Client: My target is a HicB family antitoxin from a Pseudomonadota type II toxin-antitoxin system: HGEAGNYGASFPDFPGATTGADDLDELYRKAAEMLAFHVGGLVEDGEPVPRARSLEELRGDPVFVEDSRDALVGLIEVDLPGRAVRVNISVE

The starting minibinder is: SAYAFMVKSEDLEKLLEIAKRIIEESGIKPEDVDLRLEEEGDIYYLYISRAKFDPKNPPVVIIFYDKLEDVVDEIIKLLSR

Here is the predicted structure of the unmutated complex.
């Protein structure tokens, strides 16, 4: 509903990183940029950076299951510092 | 661009209809989109992707928290980027 436009987005592992837009293309771009800046600030401040869990891992989390009810879930490319986590998005 | 989406439901027929609509309504060649169905417990997961992500920079999961009335149209729009 009416955040900064017709569409809103959030990141399950980055709860302070929410955004809104009138256009999904704009929303996707803004969300990626906002997350990159958010994480960059955590690093600069010496604060812990949450691990971005894979979709497979999140499917096992009841909070995510409920938060994604009746919502579109996506995967977006974001340049995050210090990534060493392997993510498997292939399906069986 | 590399985009991937997941839609989940306890209703398998609903997900099959979404997949059919993507194939039939999108104008995207079937070989240019990857559609996969997975079951875990009582929930079915439809994965939709057009490109592979860089394993050195794994993608981040995002939720679009306004309910989208026409999921197919929104998916097609983003896949066409």
């Amino acid at each position: 509903h009416g955040e900064a436009g017709n569409y809103g987005a959030s990141f399950p592992d980055f709860p302070g990183a929410t955004t809104g837009a009138d256009d999904l293309d704009e929303l996707y771009r803004k969300a990626a940029e906002m997350l990159a800046f958010h994480v960059g600030g955590l690093v600069e401040d010496g604060e812990p950076v949450p691990r971005a869990r894979s979709l497979e891992e999140l499917r096992g989390d009841p909070v995510f299951v409920e938060d994604s009810r009746d919502a579109l879930v996506g995967l977006i490319e974001v340049d995050l510092p210090g990534r060493a986590v392997r993510v498997n998005i292939s399906v069986e | 661009s590399a985009y991937a989406f997941m839609v989940k439901s306890e209703d398998l027929e609903k997900l099959l209809e979404i997949a059919k609509r993507i194939i039939e309504e999108s104008g995207i060649k079937p070989e240019d989109v990857d559609l996969r169905l997975e079951e875990e417990g009582d929930i079915y997961y439809l994965y939709i992707s057009r490109a592979k992500f860089d394993p050195k920079n794994p993608p981040v999961v995002i939720i679009f928290y306004d309910k989208l009335e026409d999921v197919v149209d929104e998916i097609i729009k983003l896949l066409s980027r």

Where do they meet?

Consultant: Binder strands 1 and 4 pair with target strands, covering hydrophobic residues such as Leu55, Leu72 and Leu75, while binder Glu38 and Glu40 form salt bridges with target Arg59. Structures and binding changes alike come from a model's assessment of each interface, not from measurement.

Client: What do Phe5→Met, Val61→Asn, Val71→Phe and Arg81→Met do?

Consultant: Predicted affinity is far lower, with no reliable placement of the binder. Val61 normally sits against target Leu55, Leu58, Phe64 and Leu75, a greasy patch that probably suits asparagine poorly, though any of the four could contribute.

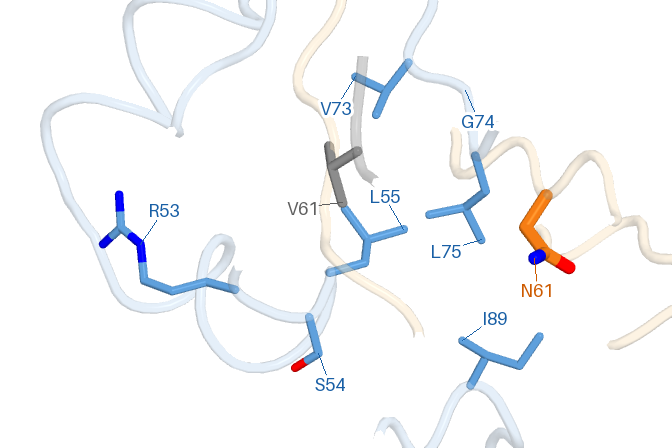
Val61→Asn on the parent's pose near target Leu55 and Leu75, with the old side chain gray, the new orange and target residues blue. Throughout, dashed lines are the polar contacts of just the one model drawn; the description keeps to bonds found in a majority of the models.

Client: And Arg36→Glu, Glu40→His and Lys67→Pro?

Consultant: Computed binding goes down sharply, and the pose becomes uncertain. Of the original residues, only Glu40 makes a substantial contact, with target Arg59; mostly uncharged histidine is unlikely to replace that salt bridge.

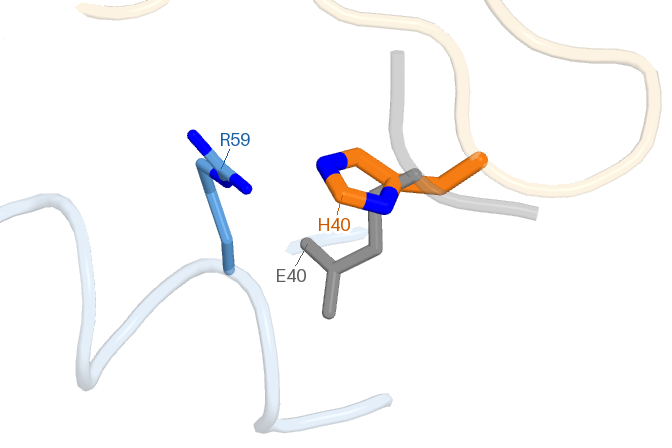
Glu40→His on the parent's pose, beside target Arg59.

Client: What about Tyr3→Phe, Phe5→Trp, Glu38→Lys and Tyr45→Gln?

Consultant: This mutant is much less likely to bind, by the model, which cannot place it confidently. The parent's Tyr3 and Phe5 touch target Tyr28, while its Glu38 and Tyr45 meet target Arg59. Tryptophan may crowd the first site, and lysine may repel the second.

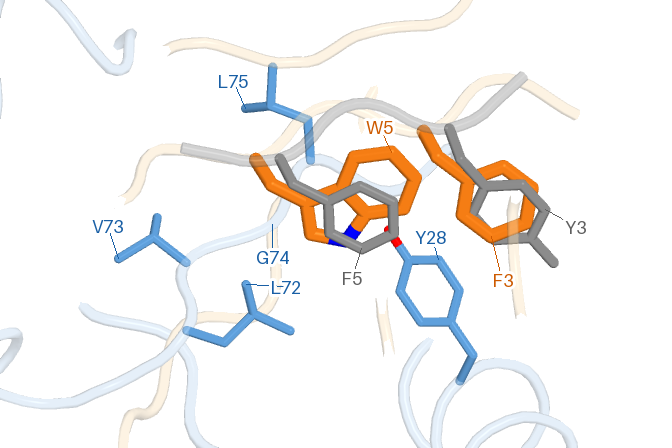
Phe5→Trp and Tyr3→Phe on the parent's pose, near target Tyr28 and Leu72.

Client: Ala4→Gly with Glu38→Tyr?

Consultant: Predicted affinity is lower. Glycine keeps the backbone hydrogen bond to target Leu75 but lacks the methyl that rests against it, and tyrosine gives up the salt bridge to target Arg59.

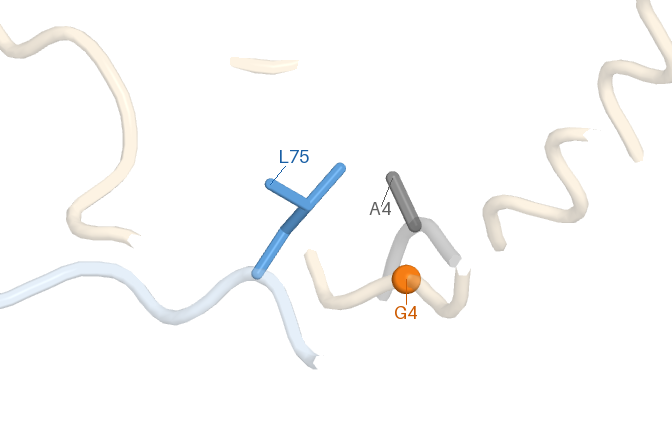
Ala4→Gly beside target Leu75.

Client: Pro59→Ala with Val61→Ile?

Consultant: Computed binding goes up, making this the parent. Strand 4 slips along by one residue. Ala59 bonds to the backbone of target Ile76, plausibly helped by the amide hydrogen that proline lacks. Ile61 moves onto target Ala9, Phe11, Tyr28 and Gly74, leaving its former patch to binder Val60.

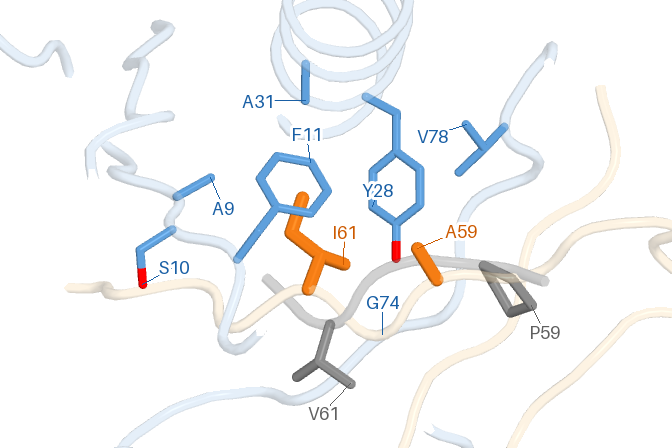
Val61→Ile and Pro59→Ala near target Ala9, Phe11 and Gly74, with the old binder laid onto the new pose.

Client: How do Ala59→Gly and Val71→Phe fare?

Consultant: They are predicted to be strongly deleterious. Gly59 loses the backbone bond to target Ile76, perhaps through added flexibility. Phe71 keeps valine's contact with target Leu72 but not with Tyr7.

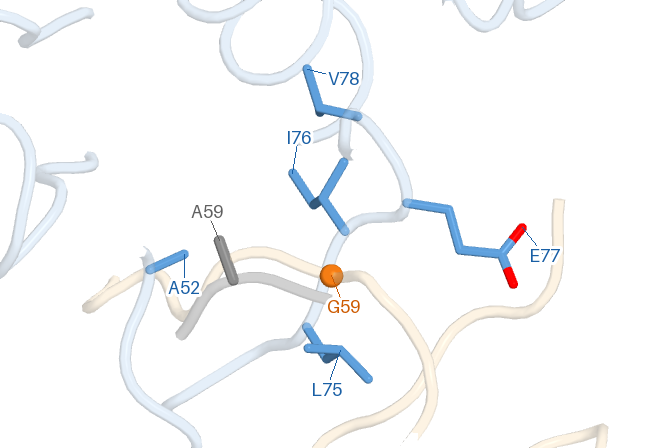
Ala59→Gly near target Leu75 and Ile76.

Client: Phe5→Ala, Met6→Phe and Glu74→Gly?

Consultant: By the model, this mutant is less likely to bind. Ala5 cannot reach target Leu24 and Tyr28, and Gly74 loses a hydrogen bond to target Leu24. Phe6 adds contact with target Leu75, apparently too little to compensate.

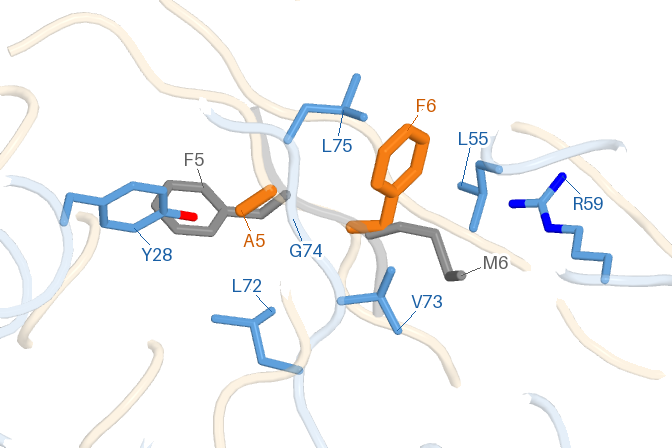
Met6→Phe and Phe5→Ala near target Tyr28, Leu55 and Leu75.

Client: What happens with Tyr45→His, Val60→Lys and Val71→Leu?

Consultant: Predicted affinity is much lower, and the pose shifts. Lys60 brings charge into the hydrophobic patch and loses valine's contacts with target Pro12, Phe64 and Leu75, a likely cost. His45 only grazes target Arg59, while Leu71 trades target Tyr7 for Leu24.

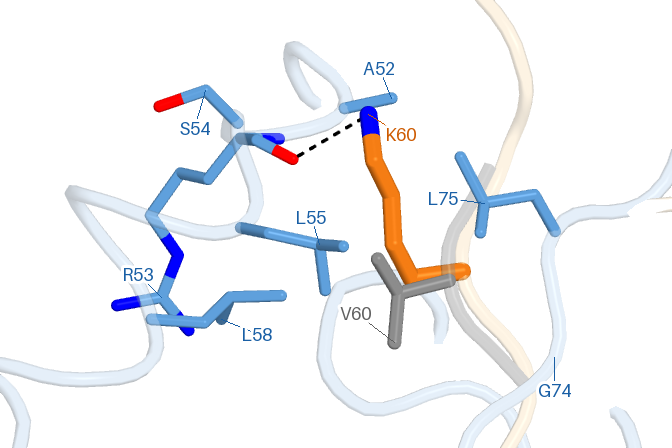
Val60→Lys near target Arg53, Leu55 and Leu58.

Client: Lys8→Trp, Pro58→Tyr and Glu74→Asn?

Consultant: The set is predicted to be beneficial and becomes the parent. Trp8's broad ring adds contact with target Val65. Tyr58 lies against target Ser54 and Leu75 and bonds to Leu55's backbone, where proline makes little contact. Asn74 removes a negative charge beside target Asp23 and hydrogen-bonds to target Tyr7. Binder Glu10 and Lys14 also gain salt bridges to target Arg69 and Asp70, so no single change can take the credit.

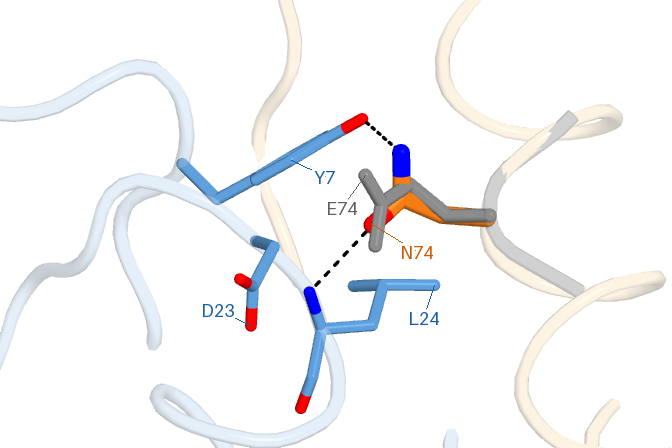
Glu74→Asn among target Tyr7, Asp23 and Leu24.

Client: And Ala2→Gly, Phe5→Ile, Tyr45→Asp and Leu78→Tyr?

Consultant: Computed binding goes down, despite a new salt bridge from Asp45 to target Arg59. Ile5 loses target Leu24 and Tyr28, and Tyr78 also leaves Leu24, suggesting that lost packing outweighs the charge pair.

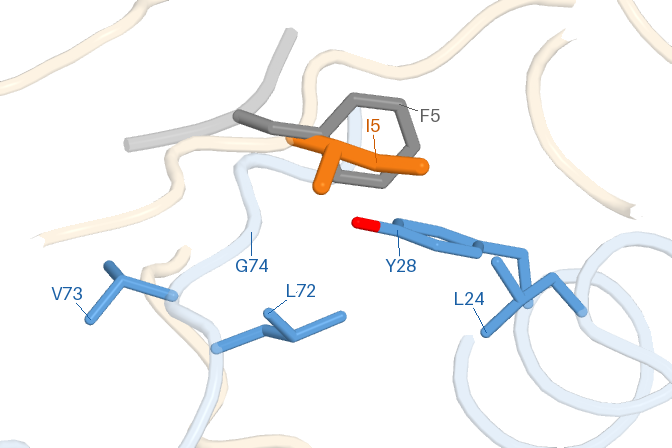
Phe5→Ile near target Leu24, Tyr28 and Leu72.

Client: Ser1→Glu, Met6→Leu and Trp8→Glu?

Consultant: Predicted affinity is lower. Leu6 preserves methionine's contacts, so the glutamates look more suspect. Glu1 approaches target Glu77, while Glu8 sheds tryptophan's packing and sits near target Asp70, pairing like charges in both places.

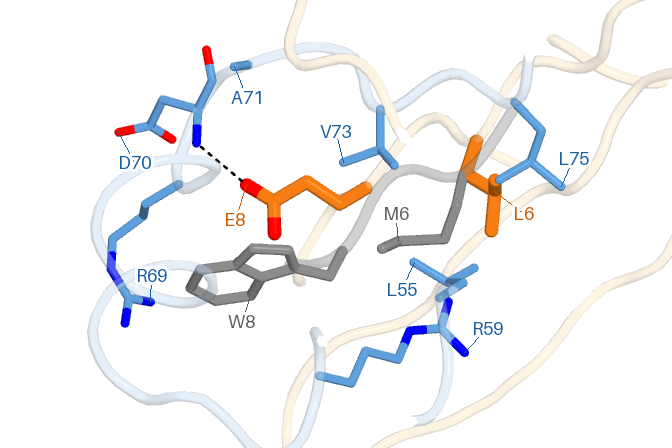
Met6→Leu and Trp8→Glu near target Leu55, Asp70 and Val73.

Client: What about Ala2→Gly, Ala4→Lys, Glu39→Lys and Lys56→Glu?

Consultant: This mutant is more likely to bind, by the model, and takes over as parent. Glu56 forms a salt bridge with target Arg86, whereas lysine merely brushes target Arg83, so charge matching may explain the gain. Lys4 keeps alanine's hold on target Leu75; Gly2 and Lys39 make little or no contact.

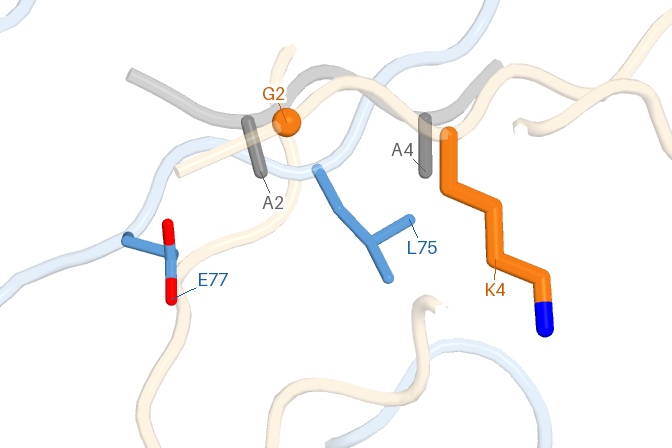
Ala4→Lys and Ala2→Gly beside target Leu75 and Glu77.

Client: Lys4→Ala, Trp8→Glu, Ile63→Glu and Ile75→Val?

Consultant: Computed binding goes down steeply. Glu63 hydrogen-bonds to target Tyr28 but loses isoleucine's contacts with Tyr7 and Leu24, and a charge among leucines is probably costly. Trp8's packing disappears, Val75 scarcely reaches target Leu72, and position 4 keeps its contacts.

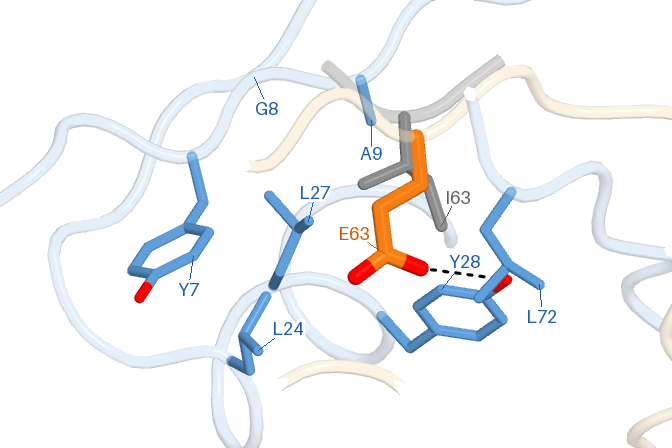
Ile63→Glu among target Leu24, Leu27, Tyr28 and Leu72.

Client: Glu56→Asp, Phe64→Met and Tyr65→His?

Consultant: These mutations are predicted to be deleterious. The shorter Asp56 loses the bridge to target Arg86, and His65 gives up target Asp70, Ala71 and Leu72 while gaining Asn6. Met64 retains phenylalanine's contacts, so it seems less responsible.

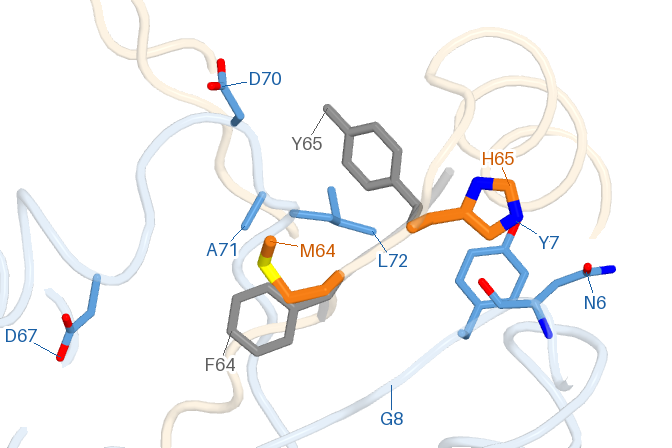
Phe64→Met and Tyr65→His near target Asn6, Tyr7 and Ala71.

Client: How about Met6→Asp, Glu10→Gln and Arg81→Glu?

Consultant: Predicted affinity is far lower. Asp6 gains a salt bridge to target Arg59 but abandons Leu55. Gln10 loses the bridge to target Arg69, and Glu81 turns attraction to target Asp25 into likely repulsion.

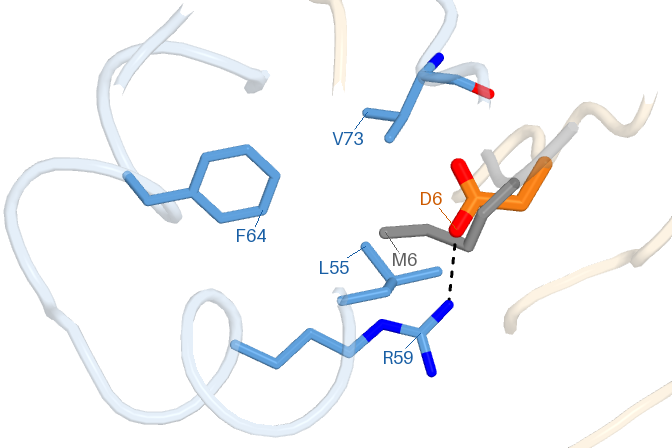
Met6→Asp near target Leu55, Arg59 and Val73.

Client: Trp8→His with Tyr58→Pro?

Consultant: The model finds this mutant much less likely to bind. His8 still touches target Val65 and Arg69 but loses the hydrogen bonds to Val65 and Ser68. Pro58 gives up tyrosine's packing and its bond to target Leu55. Either loss, or both, could matter.

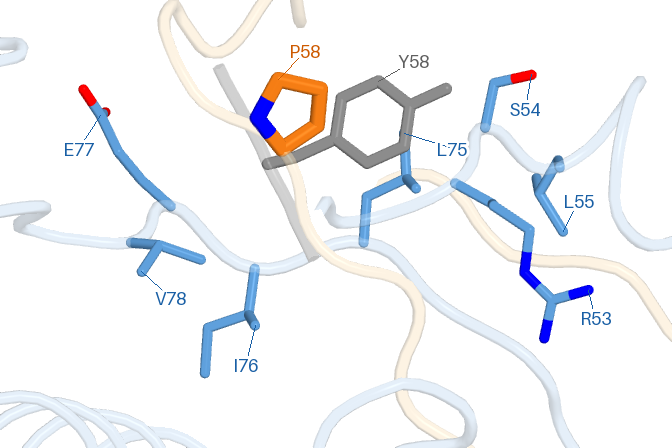
Tyr58→Pro near target Ser54, Leu55 and Leu75.

Client: Which design comes out best?

Consultant: The current parent, whose predicted affinity is far higher than the start's. It carries Ala2→Gly, Ala4→Lys, Lys8→Trp, Glu39→Lys, Lys56→Glu, Pro58→Tyr, Pro59→Ala, Val61→Ile and Glu74→Asn.

Its sequence is: SGYKFMVWSEDLEKLLEIAKRIIEESGIKPEDVDLRLEKEGDIYYLYISRAKFDPENYAVIIIFYDKLEDVVDNIIKLLSR

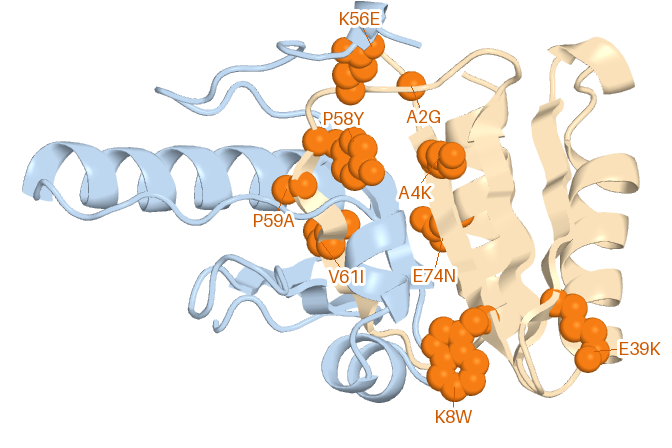
The final complex, with the target pale blue, the binder pale orange and side chains that differ from the start as orange spheres.

Client: So what does this target want from a binder?

Consultant: Because the mutations come in groups, preferences at single positions are inferences. The predictions favor backbone pairing through binder strands 1 and 4, with alanine at 59 and hydrophobic side chains at 60 through 63. They favor binder Phe5 against target Tyr28, a nonpolar residue at 6 against target Leu55, and large aromatics that can hydrogen-bond at 8 and 58.

Around that core, they favor neutral Asn74 and complementary charges: binder Glu38 and Glu40 for target Arg59, and binder Glu10, Glu56 and Arg81 for target Arg69, Arg86 and Asp25, respectively. They disfavor charges at binder positions 6, 60 and 63, glycine or proline at 59, smaller replacements for the contacting aromatics, and acids placed beside the target's own.